# Fitting a helical minibinder to a thioredoxin domain

How can a helix cover hydrophobic side chains while satisfying the polar groups beside them? Burying nonpolar surface is generally favorable, but a backbone amide or hydroxyl that loses its water needs another hydrogen-bond partner. That is the problem at this site on the thioredoxin domain of dolichyl-diphosphooligosaccharide--protein glycosyltransferase subunit 3 from Saccharomyces cerevisiae. All structures and binding effects described here are computed, and none has been measured.

Target sequence: LKLANKSPKKIIPLKDSSFENILAPPHENAYIVALFTATAPEIGCSLCLELESEYDTIVASWFDDHPDAKSSNSDTSIFFTKVNLEDPSKTIPKAFQFFQLNNVPRLFIFKPNSPSILDHSVISISTDTGSERMKQIIQAIKQ

Starting minibinder, 73 residues: MRELDAQLRIAGAMAAEQLEQAGRTDEAERLRRIAKRDPLSPRDRREMFELMKGVLPPEDRRAMLEAIRAAEQ

Folding the sequences together gives this model.
């Protein structure tokens, strides 16, 4: 994952031209976390807006705790990505169409050597509390 | 309520794209017009559902209808 390796402290935007290449296995020694969200005000997704800053915080905290970007399990790295539906009046991001997403926010984990891009895990996103939600997401990323 | 309308607008945008690709342009345009209303009335929500239901997976269709019914209590 060239983009992930070049931007380890940033959230990598999944563009229409690149999302499949970034997410598709194999991505040797790298787990990829993908947030699918919609922060356009006209949509009114308040959970998406809350999660936006929480995701930024989780990513920043992860790299503060793991300066070499390695997971606790091995020499594997974790990279963070995002797709945002910014303008519902324009073409829907192809990643949304590819995964047939009908709701947001969604949080997926892609394993380094899974058999296909469709073989991903889903992280549950709680609506109860913001601090507990971040803890649950962090634990899910760790295993 | 507000989260329901947000989810309807997301699902509506996705469904409108699918309707347009299937050549059902008038239905796609109607769905997009209703989705821009703020707030969505109960009639707006039901009409959006009727326009979307044919392109929604069955489980998503059922969950959406249940949420619309719950909001109408």
């Amino acid at each position: 994952l060239k983009l992930a390796n070049k931007s380890p402290k940033k959230i990598i935007p999944l563009k229409d031209s690149s999302f499949e290449n970034i997410l598709a296995p194999p991505h040797e020694n790298a787990y990829i976390v993908a947030l699918f969200t919609a922060t356009a005000p006209e949509i009114g997704c308040s959970l998406c807006l809350e999660l936006e800053s929480e995701y930024d915080t989780i990513v920043a905290s992860w790299f503060d705790d793991h300066p070499d970007a390695k997971s606790s399990n091995s020499d594997t790295s974790i990279f963070f990505t995002k797709v945002n539906l910014e303008d519902p009046s324009k073409t829907i991001p192809k990643a949304f169409q590819f995964f047939q997403l009908n709701n947001v926010p969604r949080l997926f984990i892609f394993k380094p050597n899974s058999p296909s891009i469709l073989d991903h895990s889903v992280i549950s996103i709680s609506t109860d509390t913001g601090s507990e939600r971040m803890k649950q997401i962090i634990q899910a990323i760790k295993q | 309520m507000r989260e329901l309308d947000a989810q309807l607008r997301i699902a509506g945008a996705m469904a409108a794209e699918q309707l347009e690709q299937a050549g059902r342009t008038d239905e796609a345009e109607r769905l997009r017009r209703i989705a821009k209303r703020d707030p969505l009335s109960p009639r707006d929500r039901r009409e959006m559902f009727e326009l979307m239901k044919g392109v929604l997976p069955p489980e998503d269709r059922r969950a959406m209808l249940e949420a619309i019914r719950a909001a109408e209590q």

The binder's Glu3, in a loop before helix 1, hydrogen-bonds to target Ser46 and the backbone of Leu47. Along the helix, Ala6 lies against target Ile43, Gly44 and Cys45, and Gln7 bonds to the backbone of target Val104. Binder Ile10, Ala13, Met14 and Glu17 extend this face toward the target's Ile92, Phe96 and Gln97.

Each candidate is made from the running best and compared with it. Edits always refer to binder residues.

## The binding face of helix 1

With E17F, predicted binding is essentially unchanged. Glu17 rests against target Gln97, and the phenylalanine keeps that contact while reaching Thr91 and Ile92. Elsewhere, binder Gln21 loses its hydrogen bond to target Gln97, and binder Glu3 its bond to the Ser46 backbone. Gains and losses may cancel, and the edit is not kept.

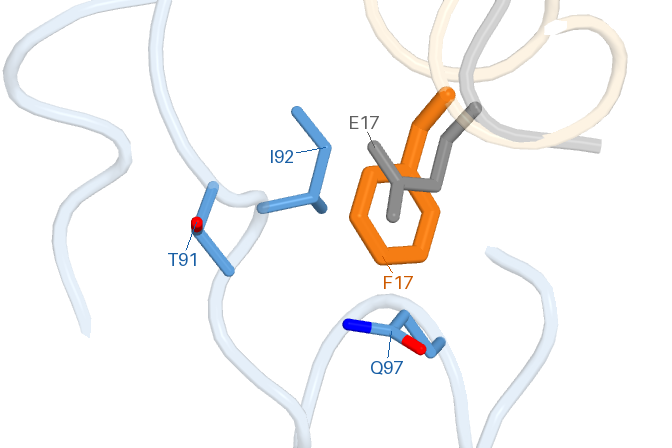
E17F beside target Thr91, Ile92 and Gln97, with the old side chain gray, the new one orange and target residues blue. The close-ups each come from a single predicted structure, whose polar contacts are dashed; the text follows the consensus of the predictions, so the two can differ.

A6Y makes the modelled interaction weaker. The alanine's methyl group sits against target Ile43, Gly44 and Cys45, whereas the tyrosine candidate cannot be placed reliably. A large ring is probably hard to accommodate so near the target's backbone.

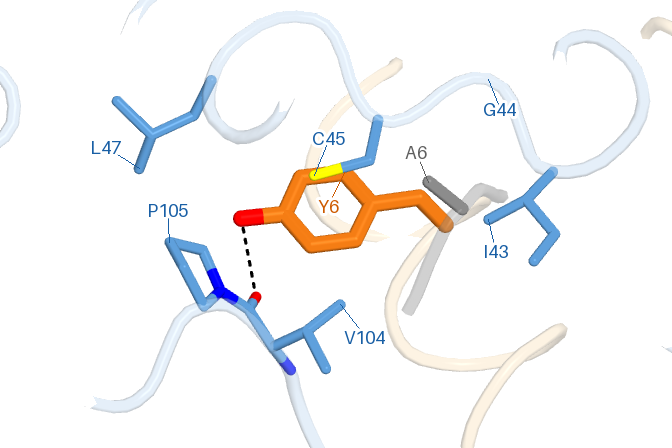
A6Y with target Ile43, Gly44, Cys45 and Val104.

E3S/M14H/L56Q is inferior by the score. It shortens the side chain that bonds to target Ser46 and Leu47, puts a polar ring where methionine meets target Phe96, Gln97 and Leu101, and replaces a leucine that grazes target Asn102. The new arrangement is uncertain, and no single edit can be blamed.

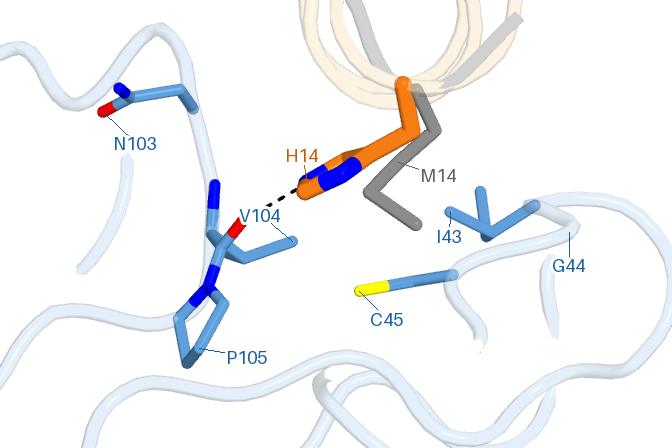
M14H, with the old binder laid onto the new pose, near target Ile43, Cys45, Asn103 and Val104.

A11L is expected to reduce affinity. Ala11 only brushes target Asn102, but light contact need not mean spare room. The leucine may crowd this target loop, although there is no dependable model of the complex to confirm it.

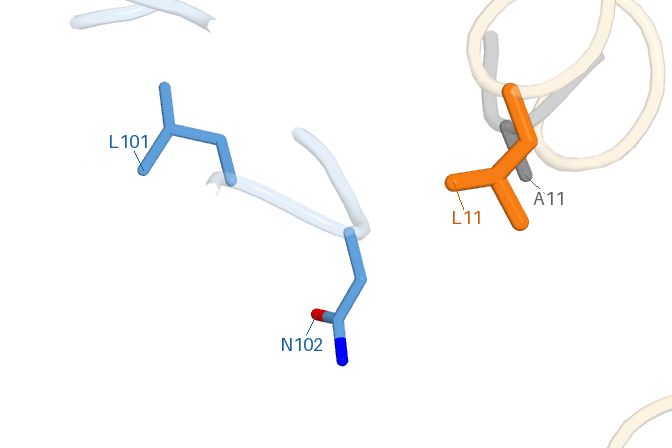
A11L beside target Leu101 and Asn102.

The Q7V/E17L candidate is predicted to bind more weakly. Gln7 lies against target Asn103 and bonds to the Val104 backbone, a bond that valine's side chain cannot make. That is a plausible cause, but the new pose is unresolved and position 17, next to target Gln97, changes too. The starting design remains the running best.

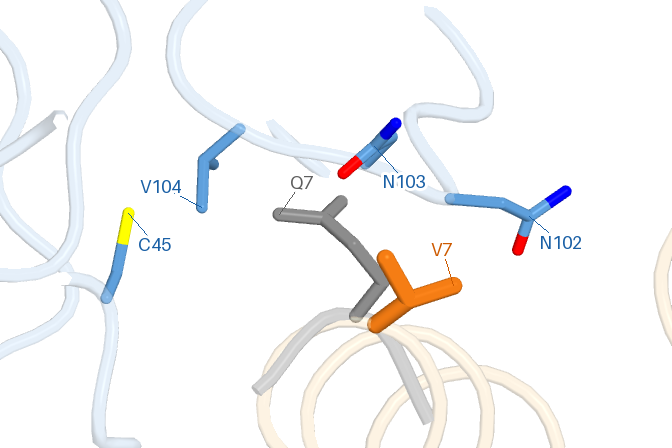
Q7V with target Cys45, Asn102, Asn103 and Val104.

## The center of the site, around target Phe96 and Val104

With I10F/E17Y, the modelled interaction gets stronger, and both edits are carried forward. Ile10 touches target Ile43, Asn103 and Val104. Phenylalanine gives up Ile43 but adds Ala38, Leu85, Phe96 and Asn102, suggesting that its ring fills a largely hydrophobic hollow beyond the reach of isoleucine. Tyr17 keeps target Gln97 and adds Ile92. The gain comes despite lost hydrogen bonds from binder Glu3 and Arg9 to the target's backbone.

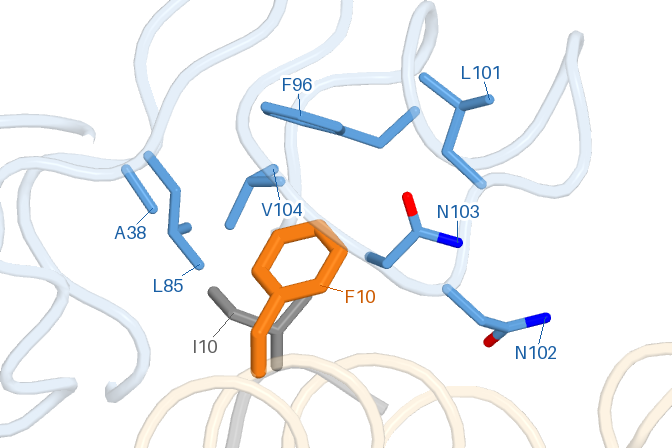
I10F among target Ala38, Leu85, Phe96, Asn103 and Val104.

A6Y/Q7V is inferior by the score and is set aside. Here Tyr6 does find a place, covering target Ile43, Gly44, Cys45 and Val104 and bonding to the Val104 backbone. Val7 loses the glutamine's bond to that same residue and hardly reaches target Asn103. The tyrosine's new contacts apparently fail to repay the cost of its bulk, the loss of glutamine, or both.

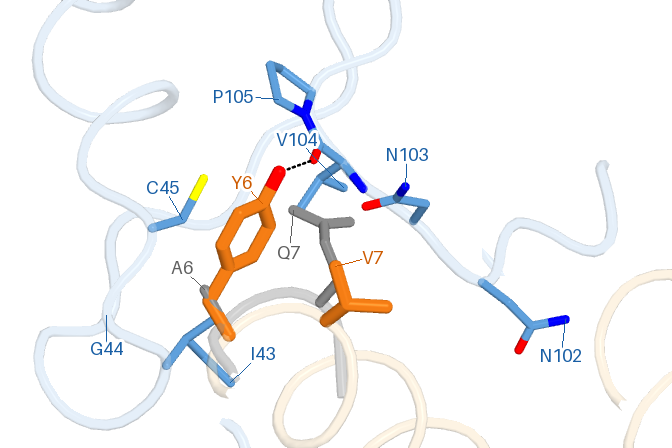
A6Y and Q7V with target Ile43, Gly44, Cys45, Asn103 and Val104.

F10I/D60E is expected to reduce affinity. Back at isoleucine, position 10 regains target Ile43 but lets go of Ala38, Leu85, Phe96 and Asn102. In helix 4, Glu60 preserves the aspartate's hydrogen bond to target Asn102 and adds some packing. Since that edit looks mild, the missing ring is the likelier cause, and Phe10 stays.

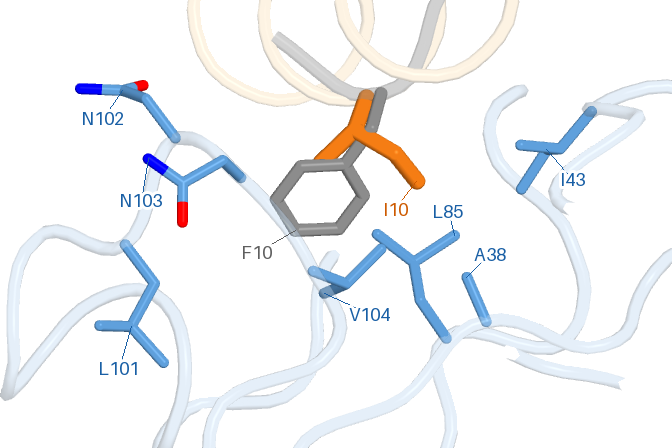
F10I with target Ala38, Ile43, Leu85, Asn103 and Val104.

## The flank near target Pro88 and the binder's outlying positions

The A13L/M14I/V55L candidate is predicted to bind more tightly and becomes the running best. Ala13 only skims target Pro88 and Ile92, while leucine settles against Ile43 and Pro88. Ile14 retains the methionine's contact with target Phe96 but not Ile92, and binder Ala6 and Phe10 now meet target Ile43. Position 55 has no lasting contact before or after. Better burial of Ile43 is a reasonable explanation, though the edits are not tested separately.

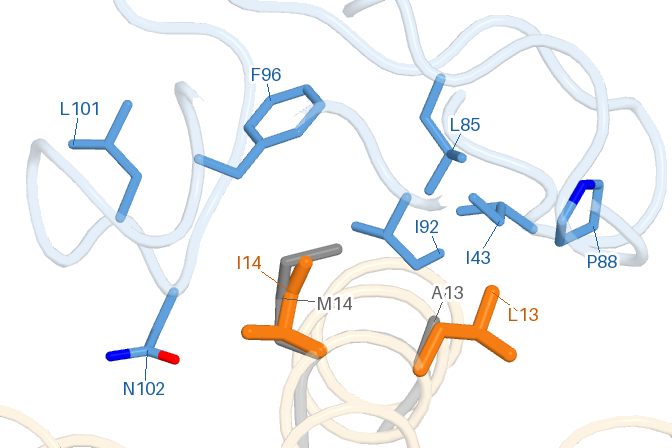
A13L and M14I with target Ile43, Pro88, Ile92 and Phe96.

A22K/K36R leaves the modelled interaction about where it was. Neither position engages the target steadily with either side chain, which fits the neutral result. Binder Gln21 recovers its hydrogen bond to target Gln97 without evident benefit, and the running best stays as it is.

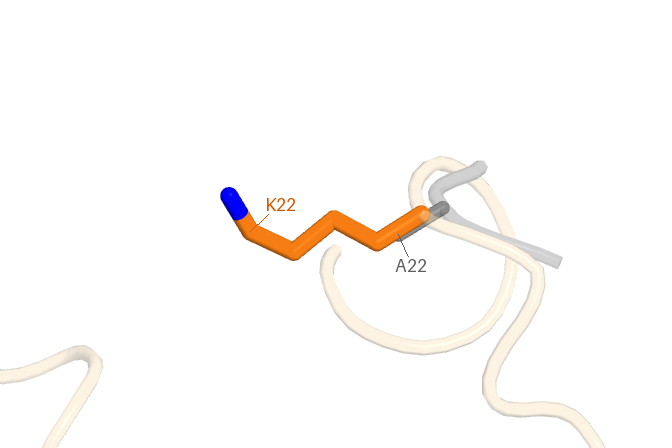
A22K, with no target residue close enough to be drawn.

## Between the target's Gly44 and Asn103 loops

Q7N weakens the modelled interaction. Asparagine offers the same amide as glutamine on a chain one methylene shorter. It makes only glancing contact with target Asn102, Asn103 and Val104, and the bond to the Val104 backbone disappears. Binder Ala6 also loses target Gly44, and Leu13 loses target Pro88. This single edit suggests that position 7 needs reach as well as polarity.

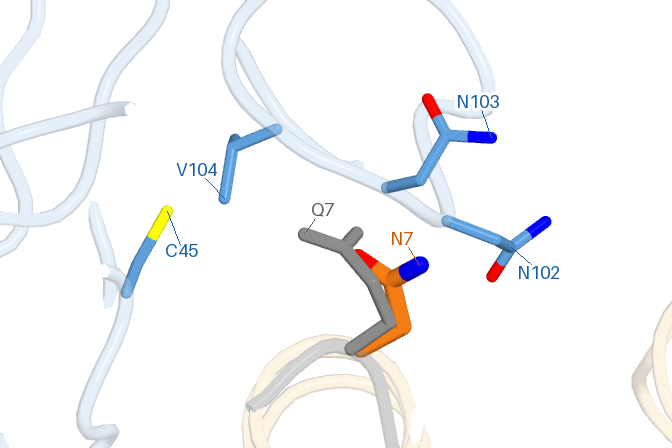
Q7N beside target Cys45, Asn102, Asn103 and Val104.

Weaker binding is also predicted for E3Y/A6Y/Q7W. Tyr3 bonds to target Asn103 in place of Ser46 and Leu47. Trp7 bonds to the backbone of target Asn102, leaving that of Val104 to Tyr6. Meanwhile binder Phe10 loses target Ala38 and Ile43, and Leu13 also loses Ile43. The added rings may hold the helix away from its hydrophobic contacts, a cost that new hydrogen bonds need not offset.

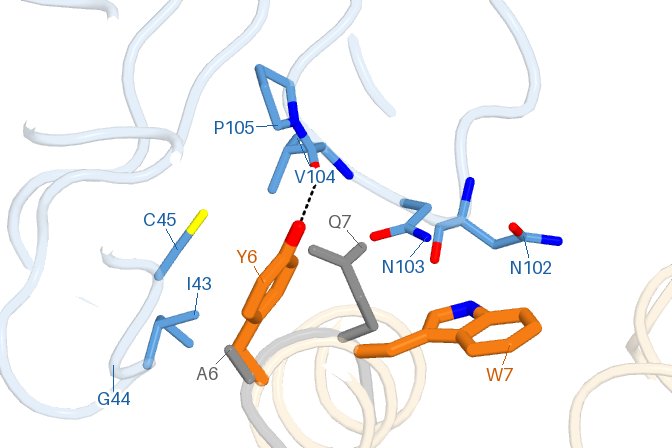
A6Y and Q7W with target Ile43, Cys45, Asn102, Asn103 and Val104.

A6F/R9M/I14L is far inferior by the score. The residues it replaces all touch the target: Ala6 at Ile43 through Cys45, Arg9 at Ile43, and Ile14 at Phe96. No trustworthy pose emerges, so the contacts cannot explain the size of the drop. A ring at position 6 is a suspect, given the result for A6Y alone.

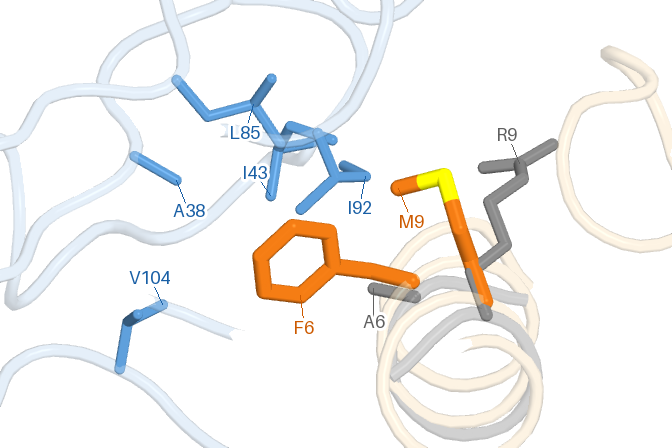
A6F and R9M, with the old binder laid onto the new pose, near target Ala38, Ile43, Leu85, Ile92 and Val104.

## The binder's N-terminus and the target helix at Ser46

E3D is expected to enhance affinity greatly, and it joins the running best. Glu3 bonds to target Ser46 and the Leu47 backbone. Aspartate keeps these bonds, adds the Ser46 backbone, and nestles against Cys45 and Ser46. Backbone NH groups at the start of a helix often lack partners, and a short carboxylate can cap them with little loss of flexibility, which may be what happens here.

The neighboring binder residue, Arg2, also engages. It hydrogen-bonds to target Ser46, lies against Leu47 and forms a salt bridge with Glu50, so part of the gain may come through a residue that is not itself edited.

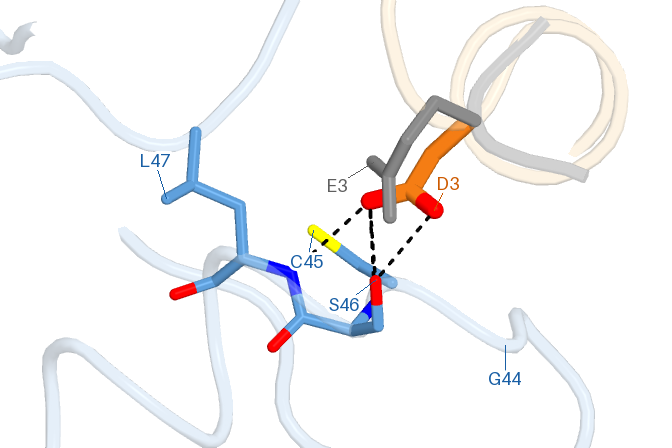
E3D with target Gly44, Cys45, Ser46 and Leu47.

With M1N/D3E, the modelled interaction gets weaker. Position 1 makes no steady contact as either residue. Glutamate at position 3 keeps a bond to target Ser46 but loses the backbone bonds, and binder Arg2 releases target Ser46, Leu47 and Glu50. Binder Leu13 and Tyr17 regain target Pro88 and Ile92, respectively, without rescuing the result. The reversal supports the idea that the shorter acid organizes this end of the interface, and Asp3 is retained.

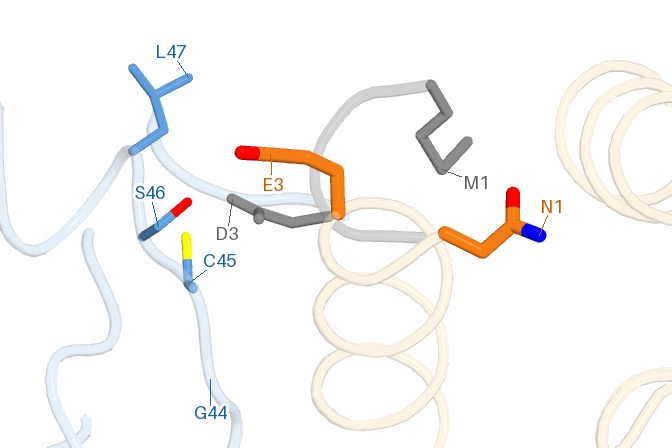
D3E and M1N with target Gly44, Cys45, Ser46 and Leu47.

The R2V/R9E/A11L candidate is predicted to bind much more weakly. Valine cannot reproduce the salt bridge from Arg2 to target Glu50. Glutamate reverses the charge of Arg9, which lies along target Ile43 and bonds to its backbone. Leucine at position 11, beside target Asn102, is already unfavorable alone in the starting design. Each could contribute, but the complex is too uncertain to apportion the loss.

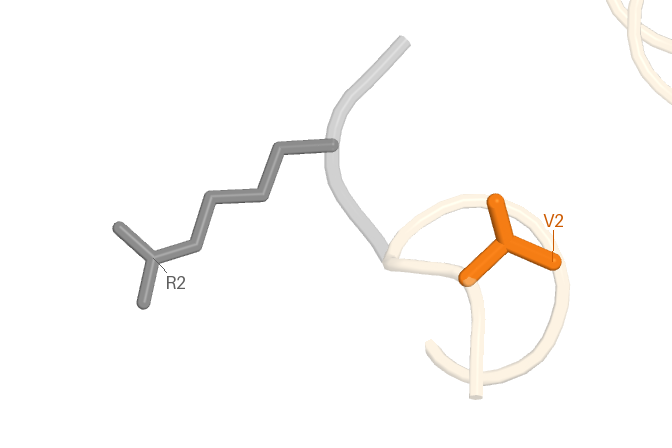
R2V, with the old binder laid onto the new pose and no target residue close enough to be drawn.

## The interface as a whole

The best design overall carries E3D/I10F/A13L/M14I/E17Y/V55L. It is far superior to the start by the score, although confidence in its predicted interface is only moderate.

Final sequence: MRDLDAQLRFAGLIAAYQLEQAGRTDEAERLRRIAKRDPLSPRDRREMFELMKGLLPPEDRRAMLEAIRAAEQ

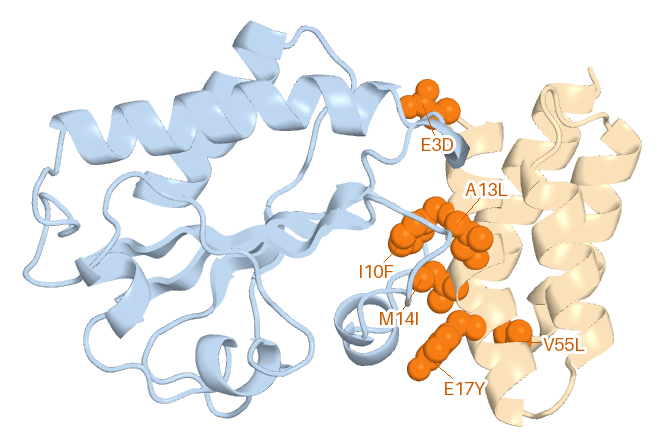
The final complex, with the target pale blue, the binder pale orange and side chains that differ from the start as orange spheres.

The predictions favor a hydrophobic helix face anchored by polar side chains of well-matched length. Binder position 3 has the clearest preference, an aspartate against the backbone of target Ser46 and Leu47, with Arg2 beside it reaching target Glu50. Position 7 favors glutamine, long enough to bond to the backbone of target Val104. At position 10, phenylalanine is preferred to isoleucine for the surface around target Ala38, Leu85 and Phe96.

Support for the surrounding positions comes from grouped edits. It points to Arg9 and Leu13 against target Ile43, Ile14 against target Phe96, and Tyr17 against target Gln97.

The predictions disfavor aromatic rings at position 6 and leucine at position 11, where alanine fares better, as well as a shorter amide at position 7 or a longer acid at position 3. Extra bulk appears useful where it meets hydrophobic side chains, while near the target's backbone the models favor small residues and precisely placed hydrogen bonds.